# Substitutions in a minibinder against a DUF6966 domain-containing protein

The target is a DUF6966 domain-containing protein from Gammaproteobacteria.

Target sequence: MKNEIENLESIIEKLIALFEEFNLKKWEKAYKNMLLCLQEDPEYAKYQLRISFGGMGSFNDLILHRDGIALIEENDYLNELRDKLYAHLT

Starting binder sequence: NRELREALEAVSRVYLKAQEVMSNHFLGKYFAGDPDADANLRAGIARFLAEDVPNSEARGLDPEGQYALFARVLDATKAEAQRLMRLLRQ

Predicted complex (target, then binder):
Amino acid sequence: MKNEIENLESIIEKLIALFEEFNLKKWEKAYKNMLLCLQEDPEYAKYQLRISFGGMGSFNDLILHRDGIALIEENDYLNELRDKLYAHLT
Amino acid sequence: NRELREALEAVSRVYLKAQEVMSNHFLGKYFAGDPDADANLRAGIARFLAEDVPNSEARGLDPEGQYALFARVLDATKAEAQRLMRLLRQ
Repeated sequence: MKNEIENLESIIEKLIALFEEFNLKKWEKAYKNMLLCLQEDPEYAKYQLRISFGGMGSFNDLILHRDGIALIEENDYLNELRDKLYAHLT
Repeated sequence: NRELREALEAVSRVYLKAQEVMSNHFLGKYFAGDPDADANLRAGIARFLAEDVPNSEARGLDPEGQYALFARVLDATKAEAQRLMRLLRQ
């Protein structure tokens, strides 16, 4: 539980930094709220994080872009973080 | 390769607009508790199909048909962007 939460916090913090860099304010707010919840109600926070990987428009659909052009290296990093997060939630 | 990058730019413009409609719905419904999330999605889909997928295919479709067309466009443009990103990685 403690190591699991610390790992989740680390990944989520990196994701929040990425959302800040790319001005994804709604995703940033959602993930900051889930980060705050993780200490108080970790099972609910993990449930909300799992929902992030669902369906159309979810975190799973997110592609980073600059000036309307999808980026390559930045999306590879996002994919690494996404894979690590998913592994900790399952 | 200039041709691959131009193709990626073109498909990214369409995908990112469709993805924004879905992300706004996803975040509004599941994280913000917006009671208007479903209505906003229907309006956003209709606007996207009218403005960003030119002509006739959306014409005469009911909301379920518009959603189905929108989902196909979202999925197809995501897949093509990912294919082009992979090709550009080499």

All structures and binding effects described here are computed predictions, not measurements.

## Step 1: F26W

Under F26W, predicted binding is essentially unaffected. The binder's Phe26, in helix 1, lies against target Trp27, Ile51, Ser52, Gly57 and Ser58. Tryptophan loses Gly57 but adds a hydrogen bond to the Ile51 backbone, apparently an even trade. The starting design is retained.

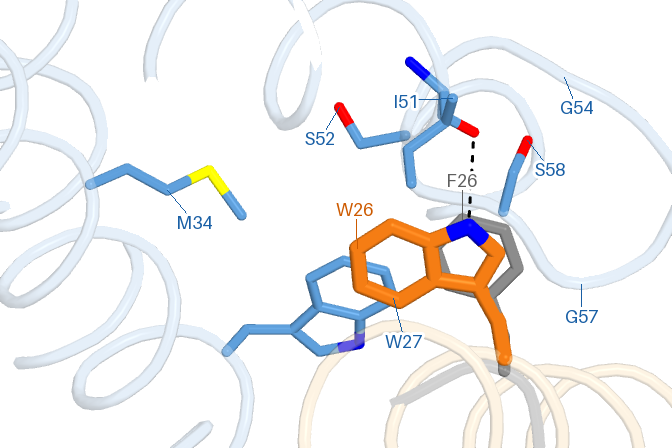
F26W near target Trp27, Ile51 and Ser52, with the old side chain gray, the new one orange and target residues blue. Throughout, dashed lines are the polar contacts of just the one model drawn; the description keeps to bonds found in a majority of the models.

## Step 2: F26R

In summary, F26R is predicted to be neutral and is not kept. Arginine gives up packing against target Trp27, Ile51 and Ser52 but hydrogen-bonds to the backbone of Ile51 and Gly54. These polar contacts may compensate for the missing ring.

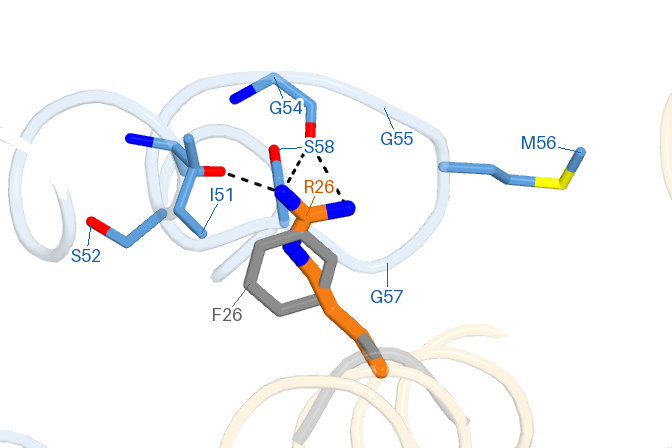
F26R beside target Ile51, Gly54, Gly57 and Ser58.

## Step 3: L27K

The predicted effect of L27K is strongly detrimental, and it is discarded. The binder's Leu27, in helix 1, rests against target Lys26 and Trp27. The lysine variant cannot be placed reliably on the target, so lost hydrophobic packing and repulsion from Lys26 are only possible explanations.

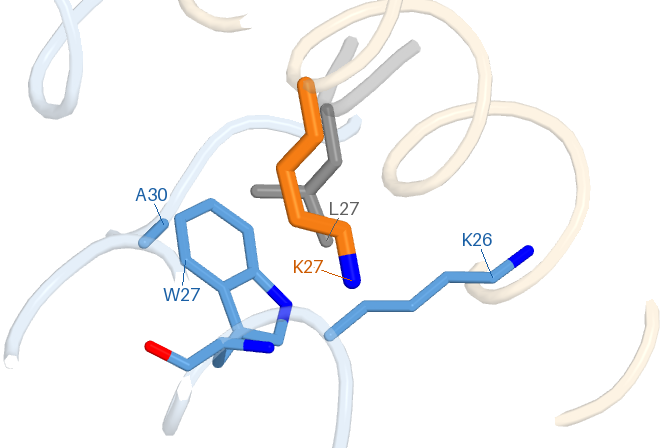
L27K with target Lys26, Trp27 and Ala30.

## Step 4: L74H

The consequence of L74H is much stronger predicted binding. In binder helix 3, Leu74 touches target Met56. Histidine keeps that contact and hydrogen-bonds to target Asp61, which also gains a bond from binder Tyr15. A polar ring plausibly suits this boundary between hydrophobic and acidic side chains. This variant becomes the best design so far.

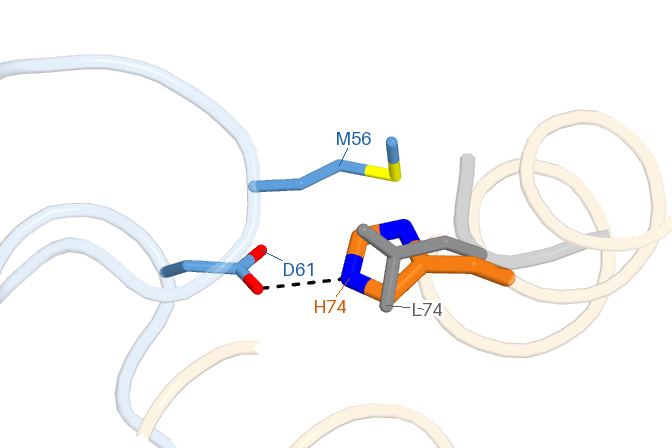
L74H with target Met56 and Asp61.

## Step 5: Q19D

Under Q19D, modelled binding is far better, and the substitution is carried forward. Gln19, in binder helix 1, hydrogen-bonds to the backbone of target Asp61 and touches Leu62. Aspartate instead puts a like charge against Asp61, and the hydrogen bonds gained in step 4 disappear. Binder Phe31 adds packing against target Ile51 and Ser52, but the contacts do not readily explain so large a gain.

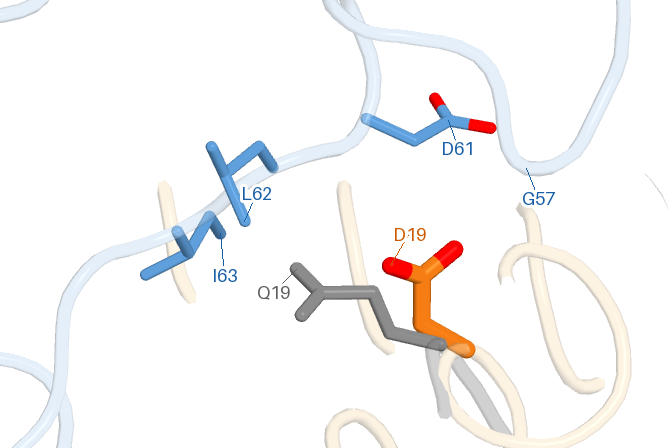
Q19D near target Asp61 and Leu62.

## Step 6: Y15V

Y15V amounts to a large predicted setback and is dropped. Tyr15, in binder helix 1, hydrogen-bonds to the backbone of target Asp61 and leans on Ile63. Valine makes no lasting contact, probably because it is too short. Binder Tyr67 and Ala71 also lose touch with target Met56.

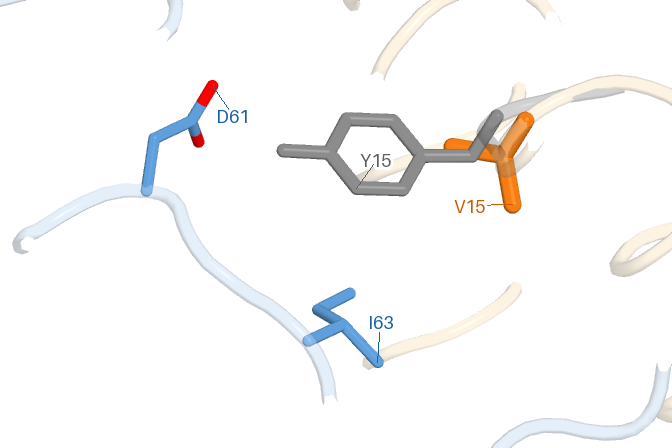
Y15V with target Asp61 and Ile63.

## Step 7: L16E, Y30L and H74Y

The combined effect of L16E, Y30L and H74Y on predicted binding is neutral, and none is kept. In binder helix 1, Glu16 retains target His65 but loses Gly68, while Leu30 gives up a marginal contact with target Ile51. Binder Tyr74 preserves the histidine's packing and hydrogen-bonds to target Asp61 and the Gly57 backbone. Gains and losses may cancel, but the individual effects cannot be separated.

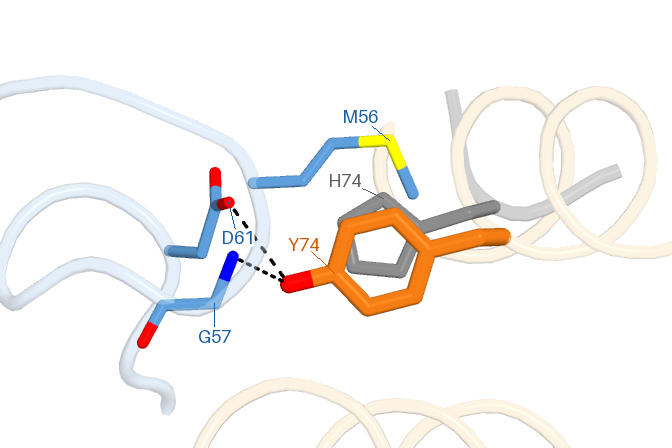
H74Y with target Met56, Gly57 and Asp61.

## Step 8: Y15T

As a consequence of Y15T, predicted binding weakens sharply, so tyrosine stays. Like valine, threonine loses this position's contacts with target Asp61 and Ile63. A hydroxyl group alone seems insufficient without the reach of the aromatic ring.

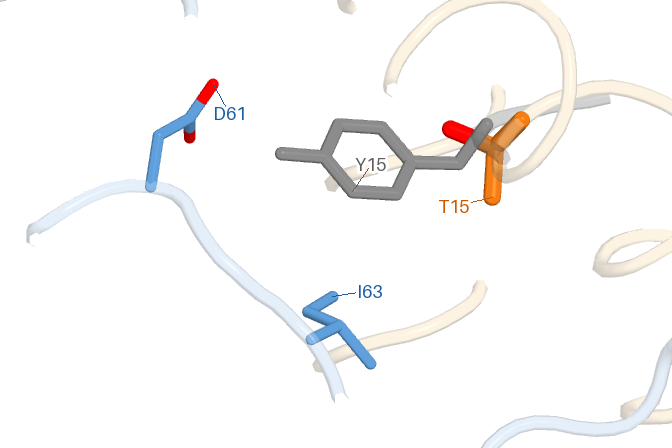
Y15T with target Asp61 and Ile63.

## Step 9: F31I

Under F31I, binding is predicted to be worse, and the substitution is set aside. Phe31, in binder helix 1, spans target Ala30, Met34, Gln48, Ile51 and Ser52. Isoleucine only grazes Ala30 and Met34, suggesting that this patch needs a broad side chain as well as a hydrophobic one.

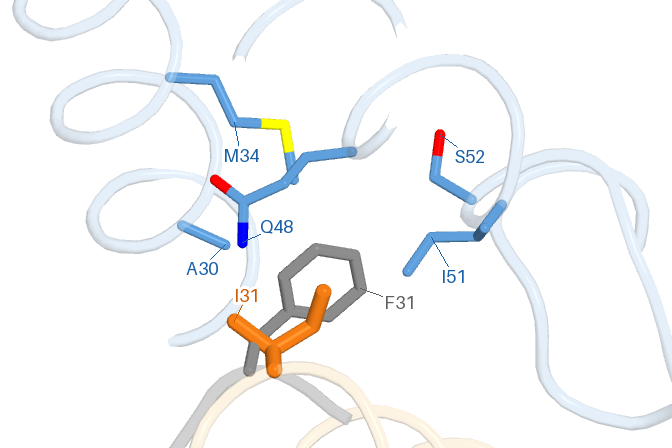
F31I among target Ala30, Met34, Gln48, Ile51 and Ser52.

## Step 10: Y15W, N24Q and F26V

Taken together, Y15W, N24Q and F26V are a severe predicted setback, and all are discarded. Beforehand, binder Tyr15 bonds to the target's Asp61 backbone, binder Asn24 bonds to target Lys26, and binder Phe26 covers the patch around target Ile51. The variant has no dependable modelled placement, so its contacts are unknown and no single substitution can be blamed.

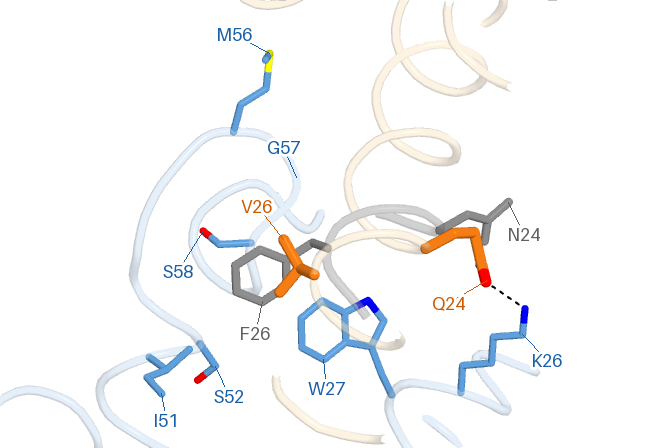
F26V and N24Q near target Lys26, Trp27, Ile51 and Gly57.

## Step 11: M22F

The computed effect of M22F is neutral, and it is not adopted. At this position in binder helix 1, both methionine and phenylalanine contact target Met56. Binder Tyr67, Ala71 and His74 lose their own contacts with Met56, so the ring may simply displace its neighbors.

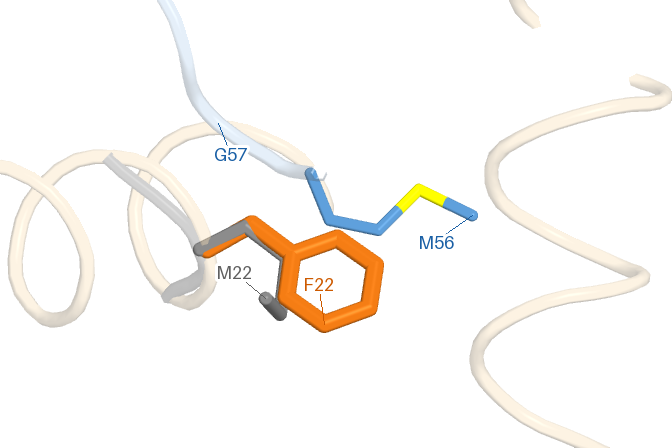
M22F beside target Met56 and Gly57.

## Step 12: A7Q, M22A and A68R

The joint consequence of A7Q, M22A and A68R is stronger predicted binding, and all three enter the best design so far. Binder positions 7 (helix 1) and 68 (helix 3) make no persistent target contact before or after. Ala22 still touches target Met56, while binder Phe70 gains contact with Met56 and binder Tyr30 with target Ile51. The smaller residue may let the surfaces settle together, although this step does not isolate its contribution.

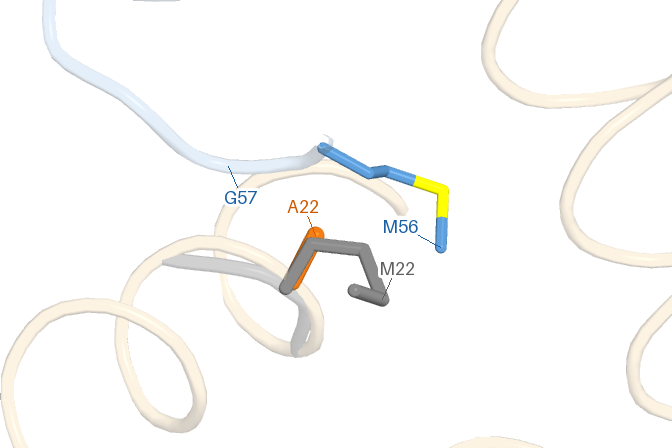
M22A beside target Met56 and Gly57.

## Step 13: A22N

Under A22N, predicted binding is worse, so alanine remains. Asparagine still meets target Met56, but binder Tyr67, Phe70 and His74 no longer do. Since phenylalanine caused similar losses without a penalty, the cost may come from placing a polar amide against the hydrophobic methionine.

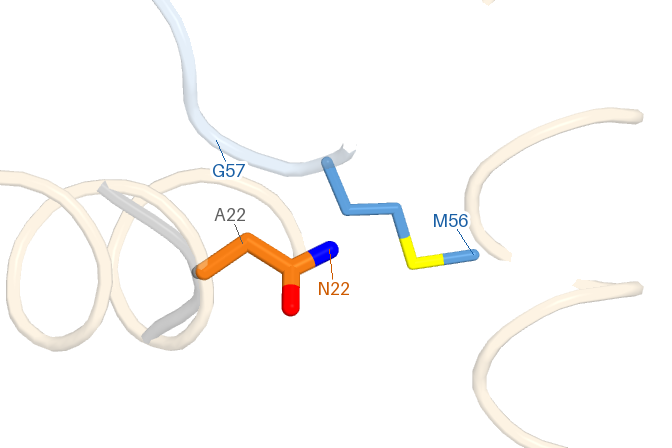
A22N beside target Met56 and Gly57.

## Step 14: L8I

L8I is a predicted setback and is not kept. In binder helix 1, leucine and isoleucine alike only brush target Ala70, while binder Ser12 loses its packing against target Ile69. Isoleucine branches closer to the backbone and may disturb the helix, but the contacts offer little explanation.

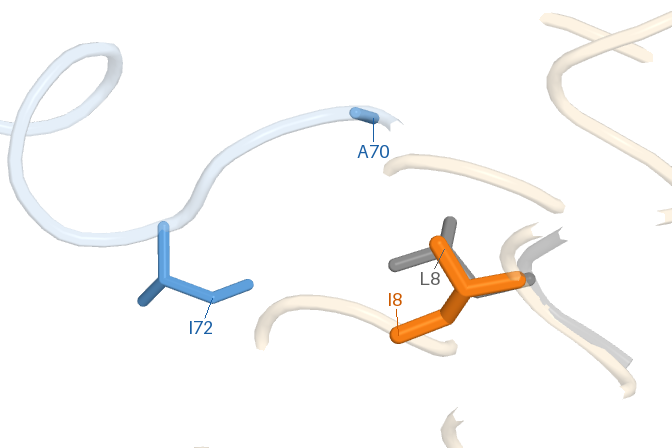
L8I near target Ala70 and Ile72.

## Step 15: K78L

The effect of K78L on modelled binding is neutral, and lysine stays. Lys78, in binder helix 3, forms a salt bridge with target Asp61 and a hydrogen bond to the Asp61-adjacent backbone at Asn60. Leucine loses both but lies against target Asp61 and Ile63, so packing appears able to replace the polar interactions.

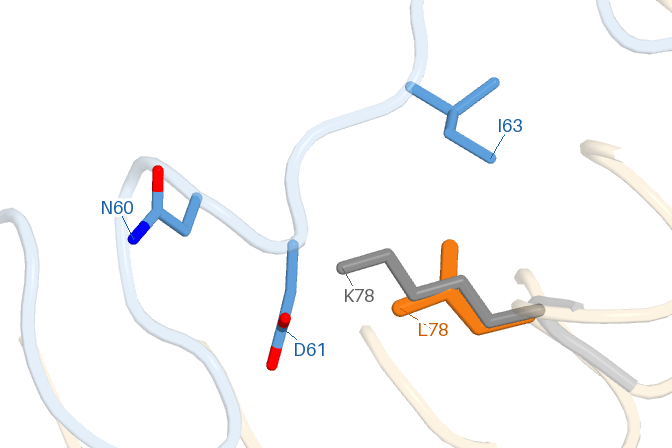
K78L with target Asn60, Asp61 and Ile63.

## Step 16: F26N

F26N results in preserved predicted binding and is not carried forward. Asparagine sheds most of the ring's packing, keeping target Gly57, and hydrogen-bonds to the backbone of target Gly54 and Met56. As with arginine, bonds to this loop seem to offset the lost hydrophobic contact.

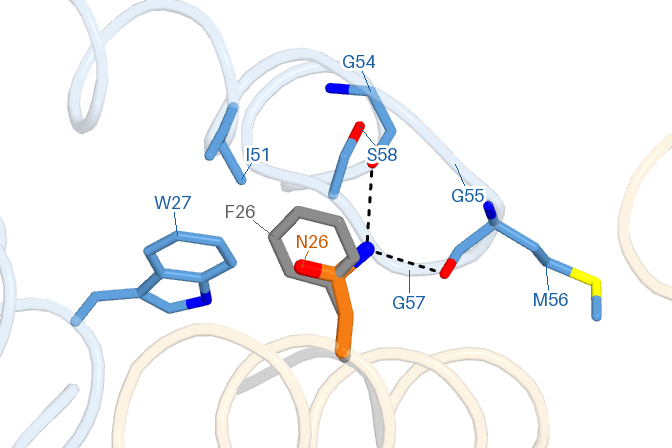
F26N near target Gly54, Met56 and Gly57.

## Step 17: F70D

Under F70D, computed binding is about the same, and phenylalanine is retained. Phe70, in binder helix 3, sits against target Met56. Aspartate scarcely reaches it, and binder Tyr67 loses its contact there too. These contacts therefore appear to contribute little.

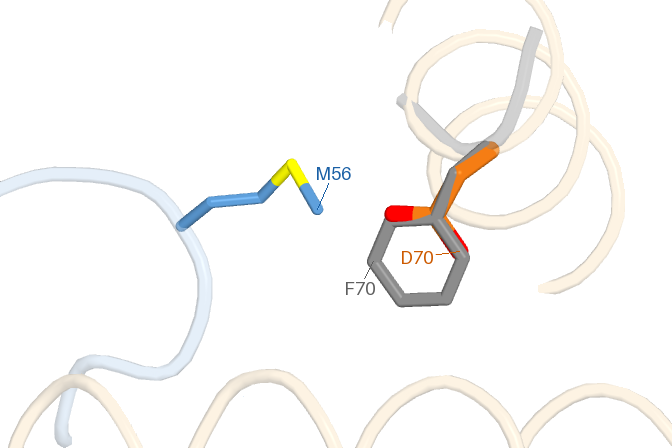
F70D with target Met56.

## Step 18: L16V

Overall, L16V is predicted to be a neutral change and is not adopted. Binder Leu16 touches target His65 and Gly68, whereas valine reaches only His65. The contact with Gly68 seems dispensable, in keeping with step 7.

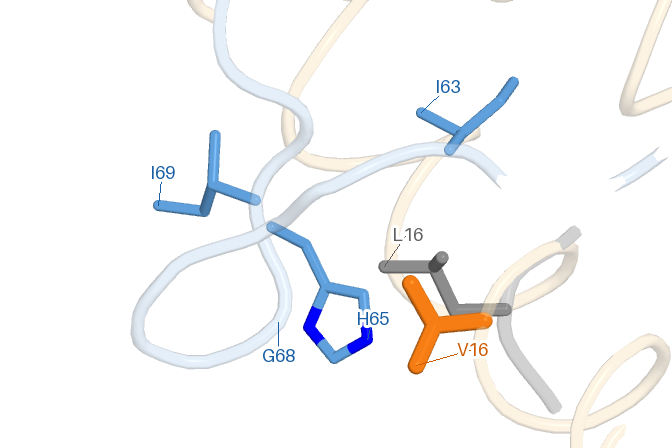
L16V near target His65 and Gly68.

## Step 19: L27I

The predicted effect of L27I is neutral, so leucine stays. Isoleucine maintains the packing against target Lys26 and Trp27. Set beside L27K, this suggests that hydrophobic character matters more here than exact shape.

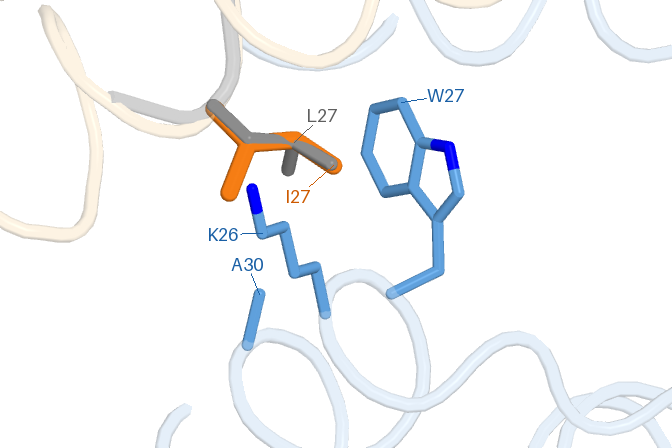
L27I with target Lys26, Trp27 and Ala30.

## The design with A7Q, Q19D, M22A, A68R and L74H

The best design overall carries these five substitutions and is predicted to bind far better than the start, with a confidently modelled interface.

Final binder sequence: NRELREQLEAVSRVYLKADEVASNHFLGKYFAGDPDADANLRAGIARFLAEDVPNSEARGLDPEGQYRLFARVHDATKAEAQRLMRLLRQ

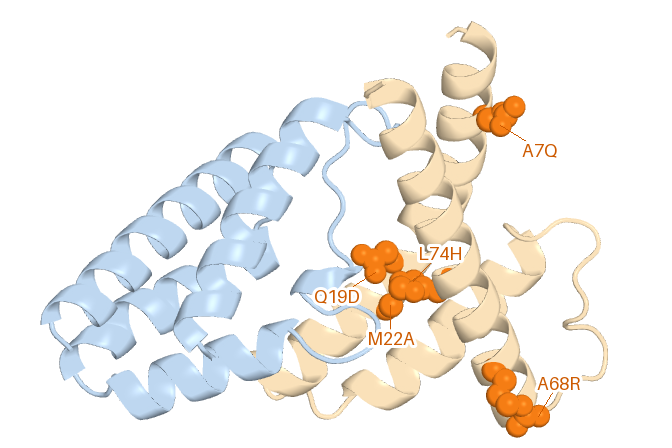
The final complex, with the target pale blue, the binder pale orange and side chains that differ from the start as orange spheres.

## What this target wants from a binder

The predictions favor a binder whose helices 1 and 3 both engage the target's Met56 and Asp61. On helix 1, they favor tyrosine at 15 to reach target Asp61 and Ile63, a hydrophobic residue at 27 against target Lys26 and Trp27, and a broad aromatic ring at 31. The largest predicted gains come from histidine at binder position 74, beside target Met56 and Asp61, and aspartate at 19, whose benefit remains unexplained. At binder position 22 they favor a nonpolar side chain, with alanine doing best in the company of Gln7 and Arg68.

Binder position 26 accepts either aromatic packing or hydrogen bonds to the target backbone, and positions 16, 70 and 78 tolerate the replacements tried. The predictions argue against short side chains at 15, lysine at 27, asparagine at 22, isoleucine at 8 or 31, and the combination of Y15W, N24Q and F26V.